Researcher: This site on a YdhG-like domain-containing protein from Vibrio mixes greasy helical side chains with arginine, lysine and aspartate. How does a 63-residue minibinder cover the hydrocarbon while accommodating the charges?

The target sequence is: MQYDLDVRSDHKTLFLLIRRILIEDFKLLETRKQRITSYSTPNGGVCHMRTTKSGVDIGFLKGIHMIDTYNKLTGTGKVMRVLSIKDAELKIIIHYLSQAIKISTTTR

The starting binder is: QPLSEFEKLDRAATFLLRLLVKMDVPQSRMDEANAVARELVARPGSREELKAEGRRRFPPEAQ

Structure prediction before any mutation:
Amino acid sequence: MQYDLDVRSDHKTLFLLIRRILIEDFKLLETRKQRITSYSTPNGGVCHMRTTKSGVDIGFLKGIHMIDTYNKLTGTGKVMRVLSIKDAELKIIIHYLSQAIKISTTTR
Amino acid sequence: QPLSEFEKLDRAATFLLRLLVKMDVPQSRMDEANAVARELVARPGSREELKAEGRRRFPPEAQ
């Protein structure tokens, strides 16, 4: 499971910070998959997350609806966008997480 | 006992997300909110005190 790598990664502190917020503050359901960990509501997926050599990658399943103020979102897919975070820069992290959570609670 | 660096980051992140998601504080106030978060986690305090301070510093607008 990718989760087992994530909690032993050089970036585990950042991963665990975001994970605690998703699970404990926003009550998202965690599903650990072979290559990534997914976070969802009963209405559908919100994001998935894994560590990389460089940091933490968060894939936002409805990322096309997010405002990309800091030009940090990547991806050319229909709806998914990826945020790659190297450190705990809270302003950037909160900007994207708050939108992803709100989009999940207001769209069907 | 003093907060670890992880606990400071966690409390600041939780404070900011509650403001933006649960209390509907607009993104345009993010710099103000971040400065308040940094101030609050620099001193000893409980999570309940942080919640109360968030409500005091960012009261709900007339709905």
């Amino acid at each position: 499971m990718q989760y087992d790598l994530d909690v032993r990664s050089d970036h585990k502190t950042l991963f665990l910070l975001i994970r605690r917020i998703l699970i404990e503050d926003f009550k998202l359901l965690e599903t650990r998959k072979q290559r990534i960990t997914s976070y969802s509501t009963p209405n559908g997926g919100v994001c998935h997350m894994r560590t990389t050599k460089s940091g933490v990658d968060i894939g936002f399943l409805k990322g096309i609806h997010m405002i990309d103020t800091y030009n940090k979102l990547t991806g050319t897919g229909k709806v998914m966008r990826v945020l790659s975070i190297k450190d705990a820069e809270l302003k950037i992290i909160i900007h994207y997480l708050s939108q992803a959570i709100k989009i999940s609670t207001t769209t069907r | 006992q003093p907060l670890s660096e992880f606990e400071k980051l966690d409390r600041a992140a939780t404070f900011l997300l509650r403001l933006l998601v649960k209390m509907d504080v607009p993104q345009s106030r993010m710099d103000e909110a971040n400065a308040v978060a940094r101030e609050l986690v620099a001193r000893p305090g409980s999570r309940e005190e942080l919640k109360a301070e968030g409500r005091r510093r960012f009261p709900p607008e007339a709905q």

Modeller: The structures and binding outcomes here all come from computation, and none is measured. Each trial builds on the running best and is compared with it.

Researcher: Is there any binding benefit from V21->I?

Modeller: None, it is predicted to be a large liability. Binder V21, in helix 1, nestles against target F26, S98 and K102. Isoleucine adds only a methylene group, yet the complex can no longer be modelled reliably, which suggests little spare room there.

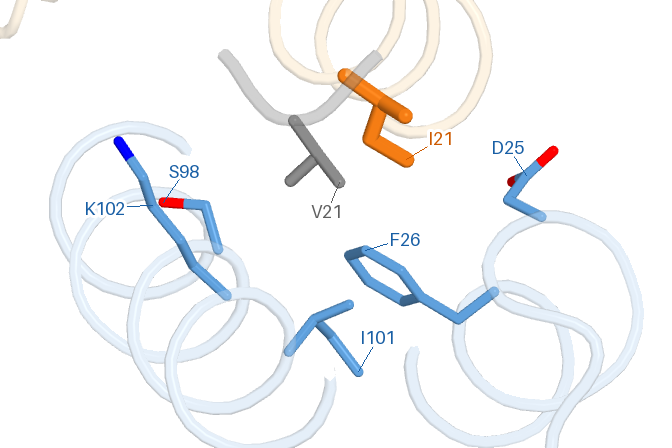
Binder V21->I beside target F26, S98 and K102, with the old side chain in gray, the new one in orange and target residues in blue. In every panel, a dashed line is a polar contact in that particular model; some don't hold up in repeat predictions, and the text doesn't count them.

Researcher: How would you classify the effect of L9->V + L20->T + V21->E on binding?

Modeller: Greatly decreased in the prediction, with no dependable binding arrangement. In helix 1, binder L9 originally meets target A88 and L90, while binder L20 and V21 meet target S98 and K102. Trimming the leucines and putting a charge beside target F26 may spoil that fit, but the effects cannot be separated.

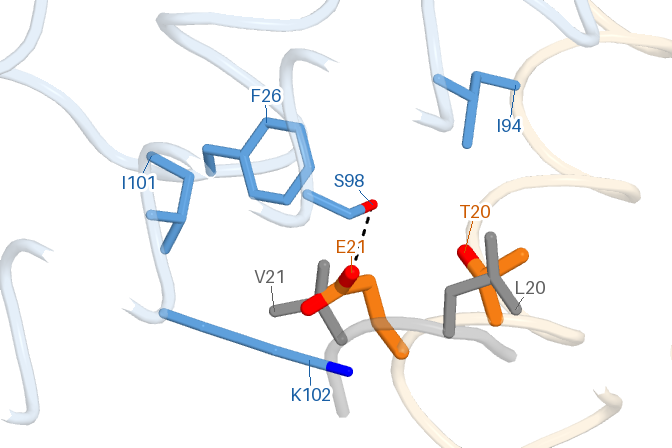
Binder V21->E + L20->T near target F26, I94, S98 and K102.

Researcher: Would dropping L9->K from the panel mean missing a better binder?

Modeller: No, predicted binding declines sharply. The binder's leucine lies against target A88 and L90, and with lysine the binder's placement becomes uncertain. Those nonpolar neighbours probably cannot compensate a charge for the water it loses.

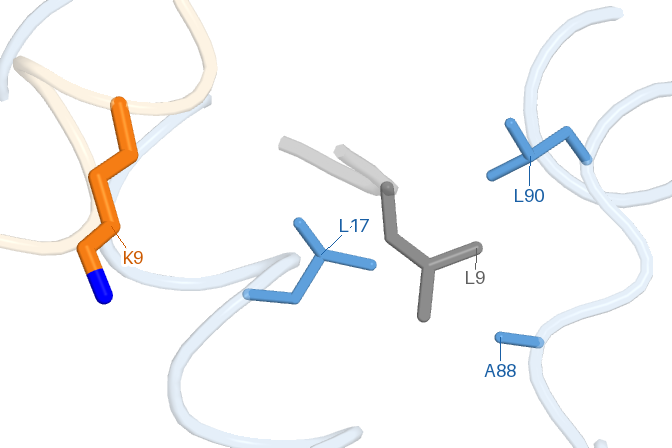
Binder L9->K, laid onto the earlier design's pose, with target L17, A88 and L90.

Researcher: How does F6->I + D10->Q + V21->N + D31->Y bind compared with the running best?

Modeller: Far more weakly, by prediction, and no convincing complex emerges. The substitutions remove the binder's aromatic ring from target T13 and L17, its valine from target F26, and the acids that form salt bridges with target R20 and K91. Any of these could matter.

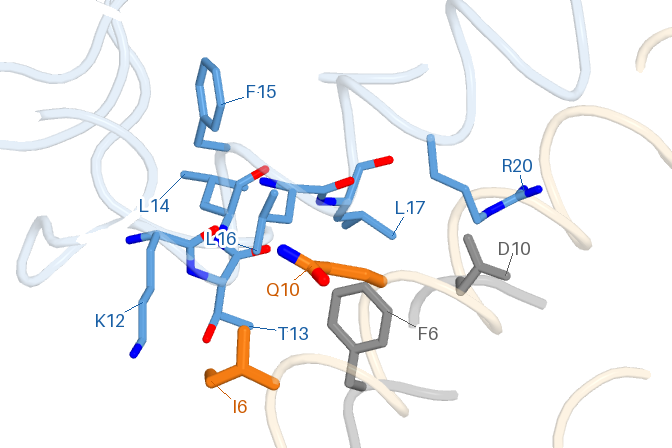
Binder D10->Q + F6->I, overlaid on the earlier pose, near target T13, L17 and R20.

Researcher: Would N34->V be a step backward or forward?

Modeller: A predicted step forward, and it joins the running best. Binder N34, in helix 2, has no lasting contact with the target, whereas valine grazes target K91. It may suit the hydrocarbon stem of that lysine, though so light a touch is only a partial explanation.

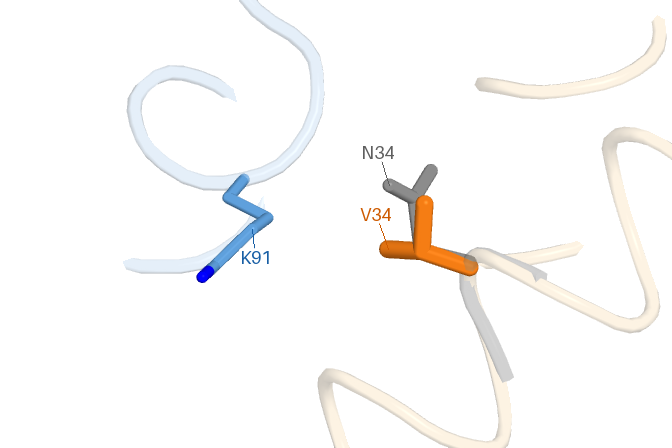
Binder N34->V beside target K91.

Researcher: Does F6->N + D10->N + R38->H bring any benefit?

Modeller: None, the expected loss is large. Binder F6 gives up the ring that covers target T13 and L17, and binder D10 loses the charge that pairs with target R20. Binder R38, in helix 2, only brushes target L90 to begin with. The variant's position is too uncertain to read new contacts.

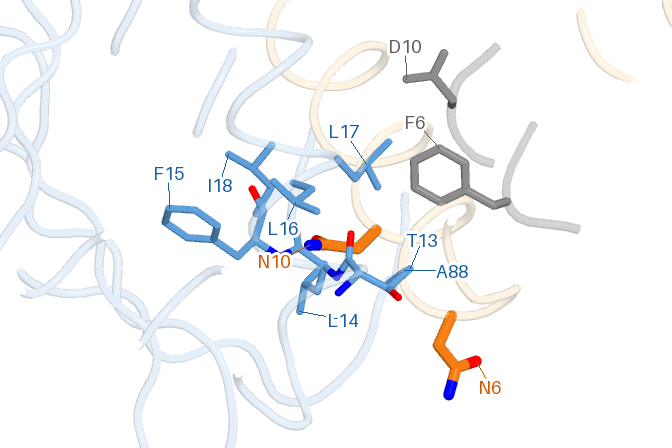
Binder D10->N + F6->N, superimposed on the earlier pose, with target T13, L16 and L17.

Researcher: With A12->I, is binding increased, decreased or unchanged?

Modeller: Decreased, in the model. This helix 1 position goes from skimming target L90 to resting against it. However, binder L16 loses target L90, binder T14 loses its hydrogen bond to target R20, and binder D10 nears the similarly charged target D25. Despite some new packing elsewhere, the added bulk may shift the helix unfavorably.

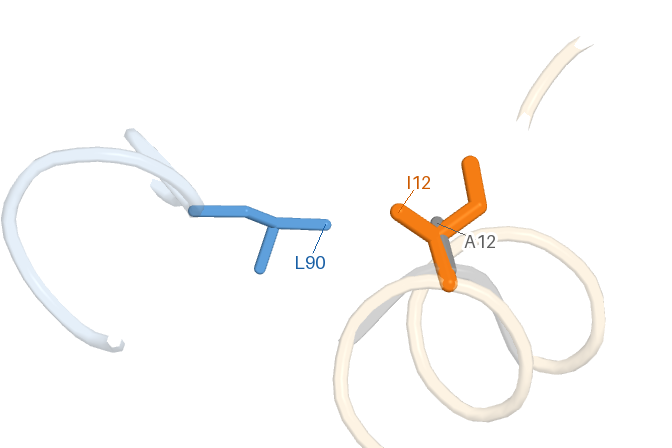
Binder A12->I next to target L90.

Researcher: If I leave out D10->A + L20->K + Q27->D + M30->F, do I miss a better binder?

Modeller: No, predicted binding declines. Binder A10 cannot form the salt bridge to target R20, though binder E7 takes it over, and binder K20 meets target I94 in place of S98 and K102. In helix 2, binder D27 loses the glutamine's hydrogen bonds to target H95 and S98, and binder F30 keeps target K91 and I94 but loses H95. The helix 2 losses are plausible causes, though neither is isolated.

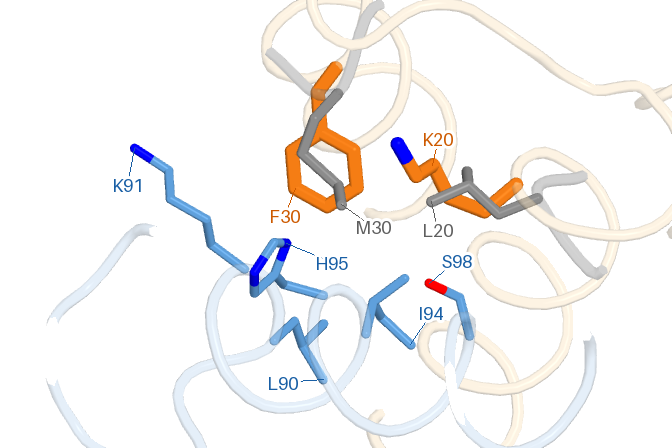
Binder M30->F + L20->K near target K91, I94, H95 and S98.

Researcher: Describe how P60->R compares with the running best.

Modeller: It is predicted to bind about the same, so it is not carried forward. Neither proline nor arginine in this binder loop makes a persistent contact with the target.

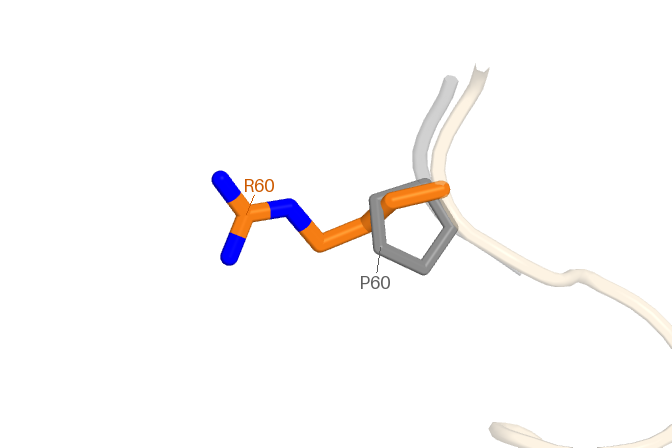
Binder P60->R, with no target residue close enough to draw.

Researcher: Which way does T14->E move this binder?

Modeller: A long way backward in predicted binding, leaving no trustworthy pose. Binder T14, in helix 1, hydrogen-bonds to target R20 and D25. Glutamate brings a negative charge toward that aspartate, which may be hard to accommodate with the present neighbours, including the binder's acidic D10 one turn away.

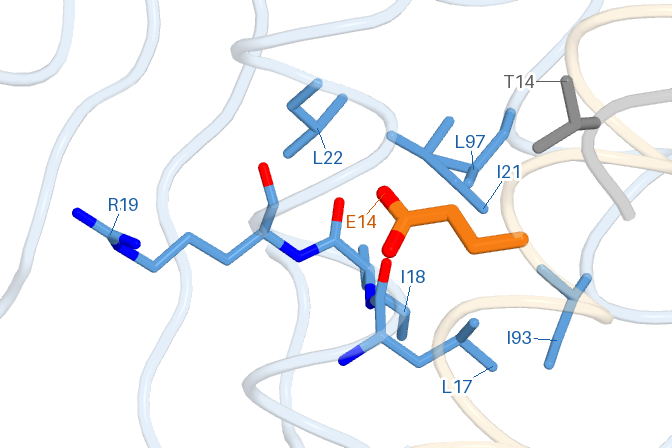
Binder T14->E, placed on the earlier pose, with target L17, I21 and L97.

Researcher: Is anything gained from F6->R + A13->Y + L16->M + V21->Y?

Modeller: No, it is a large predicted liability, with no settled binding mode. Binder A13 lies just within reach of target I21, L90 and I94, and binder V21 abuts target F26, so tyrosines may crowd both places. The binder's F6 contact with target T13 and L17 and its L16 contact with target L90 and I94 are also at stake.

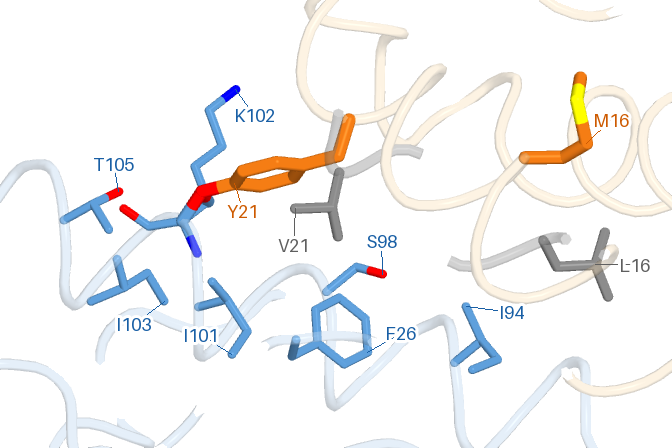
Binder V21->Y + L16->M near target F26, I94, S98 and K102.

Researcher: Classify the effect of A12->L.

Modeller: Computed binding is greatly decreased. Leucine presses against target L90, which alanine hardly reaches, and binder F6 gains target L16. These contacts do not explain the loss, but alongside the isoleucine result it suggests that binder position 12 is best kept small.

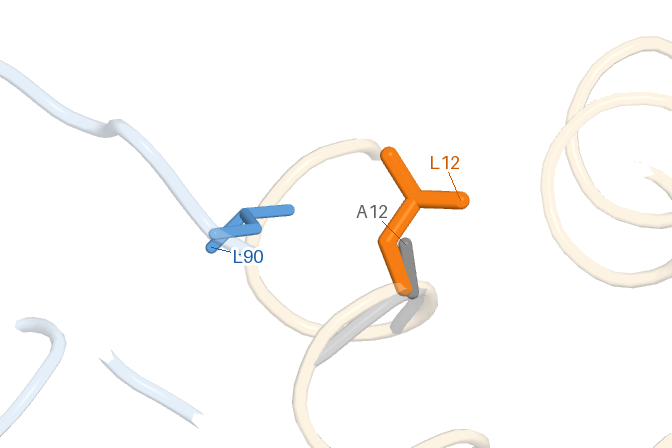
Binder A12->L next to target L90.

Researcher: Would dropping D10->A + T14->E + L17->T + L20->K mean missing a better binder?

Modeller: Yes, it is predicted to bind better and becomes the running best. Binder A10 still touches target R20, while binder E7 takes over the salt bridge. Binder T17 meets target D25 and F26, replacing the leucine's wider reach across target I21, F26, I94, L97 and S98. Binder K20 leans on target I94, and binder A13 settles against target I21.

Researcher: How does that square with T14->E alone?

Modeller: Context matters. Binder E14 sits near the like charge of target D25, but removing the binder's D10 acid and shrinking its L17 may let the helix settle differently. Since D10->A + L20->K also appears in a losing trial, the credit belongs to the whole combination.

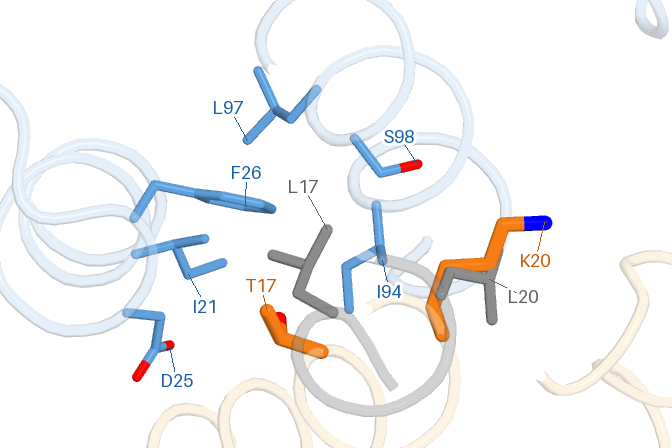
Binder L17->T + L20->K with target I21, D25, F26 and I94.

Researcher: How does A10->K + L16->V + K20->T + R47->G compare with that design?

Modeller: It is modelled to bind far more weakly. Binder K10 puts a positive charge beside target R20, and the binder's E7 salt bridge disappears. Binder V16 loses target L90, while binder T20 retains target I94. Removing binder R47 from helix 3 takes another positive charge away from target R20, but any relief appears insufficient.

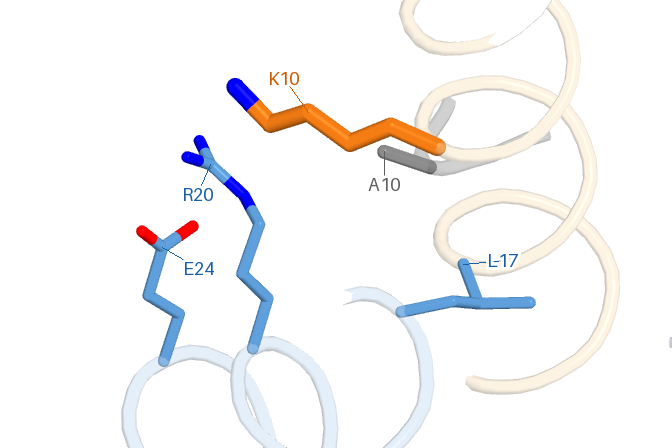
Binder A10->K near target L17, R20 and E24.

Researcher: Is F6->I + A10->D + A12->Y + L16->V a step backward or forward?

Modeller: A large step backward, as predicted. Binder D10 regains the salt bridge to target R20, but binder E7 loses it. Binder I6 fails to hold target L16 and L17 as phenylalanine does. Binder Y12 and V16 both contact target L90, yet binder A13 loses it. The missing ring at position 6 and the bulk at position 12 are plausible contributors.

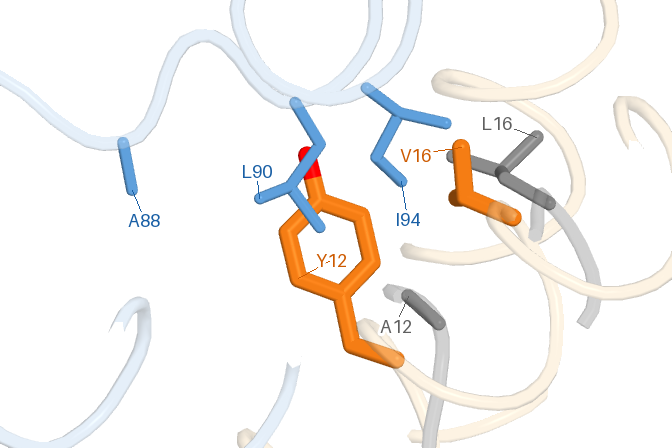
Binder L16->V + A12->Y with target A88, L90 and I94.

Researcher: Any binding benefit from A10->P + A12->I + V34->E?

Modeller: None, it is a predicted liability. Binder P10 touches target L17 and R20, and binder I12 meets target L90, but binder F6 slips from target L16 and L17 to T13, and the binder's E7 salt bridge goes. Binder E34 only grazes target K91 despite their opposite charges. Proline may also distort helix 1, as it lacks a backbone hydrogen-bond donor.

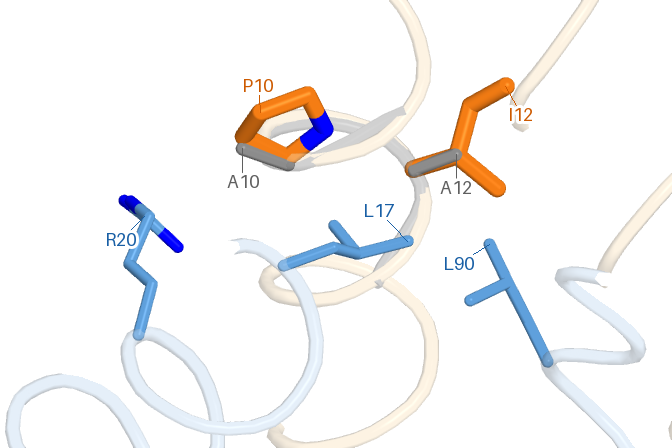
Binder A10->P + A12->I near target L17, R20 and L90.

Researcher: Does R18->W + K22->I + P44->N leave binding increased, decreased or unchanged?

Modeller: Increased in the prediction, making this the running best. Binder positions 18 and 22, in helix 1, and 44, in a loop, have no consistent target contact before or after. Binder E14 now rests against target D25, but the contacts do not account for the gain.

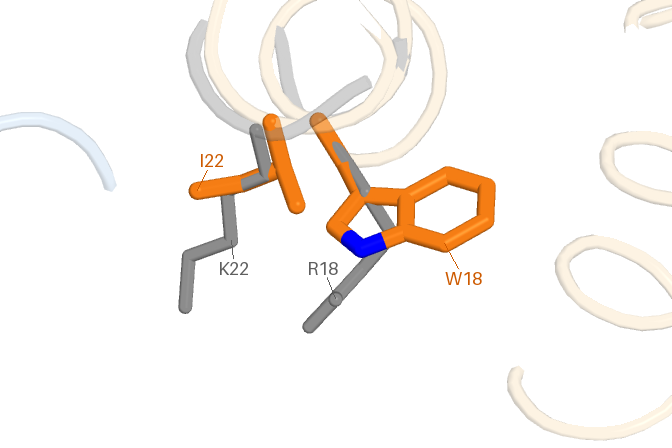
Binder R18->W + K22->I, with no target residue near enough to draw.

Researcher: Which design is best overall?

Modeller: The one carrying D10->A + T14->E + L17->T + R18->W + L20->K + K22->I + N34->V + P44->N. It is predicted to bind far better than the start, with a confidently modelled interface.

Its sequence is: QPLSEFEKLARAAEFLTWLKVIMDVPQSRMDEAVAVARELVARNGSREELKAEGRRRFPPEAQ

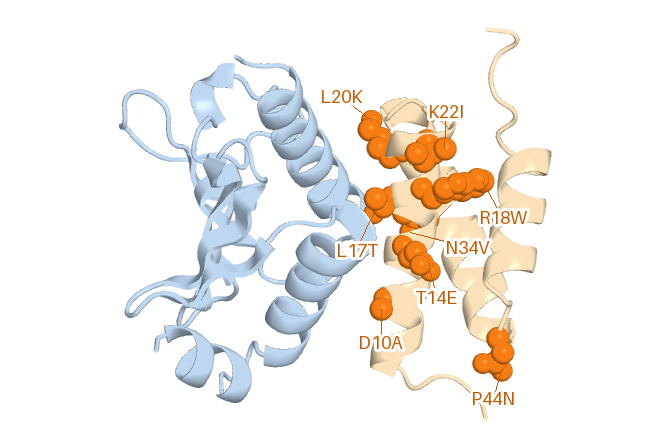
The whole final complex, with the target in pale blue, the binder in pale orange and side chains that differ from the start as orange spheres.

Researcher: What does this target want from a binder?

Modeller: The predictions favor a largely nonpolar face on binder helix 1: aromatic F6 against target L16 and L17, leucine at 9 against target L17 and A88, leucine at 16 against target L90 and I94, and a compact valine at 21 against target F26. Binder positions 12 and 13 stay small. The binder's A10, E14, T17 and K20 are favored as a set, with its E7 pairing with target R20.

On helix 2, they favor a polar Q27 near target Y70 and H95, while the binder's acidic D31 and nonpolar M30 and V34 surround target K91. Several of these preferences rest only on grouped substitutions. The predictions argue against bulk at binder positions 12 and 21, lysine at 9, positive charge facing target R20, losing the binder's F6 ring, and introducing its E14 without the accompanying changes.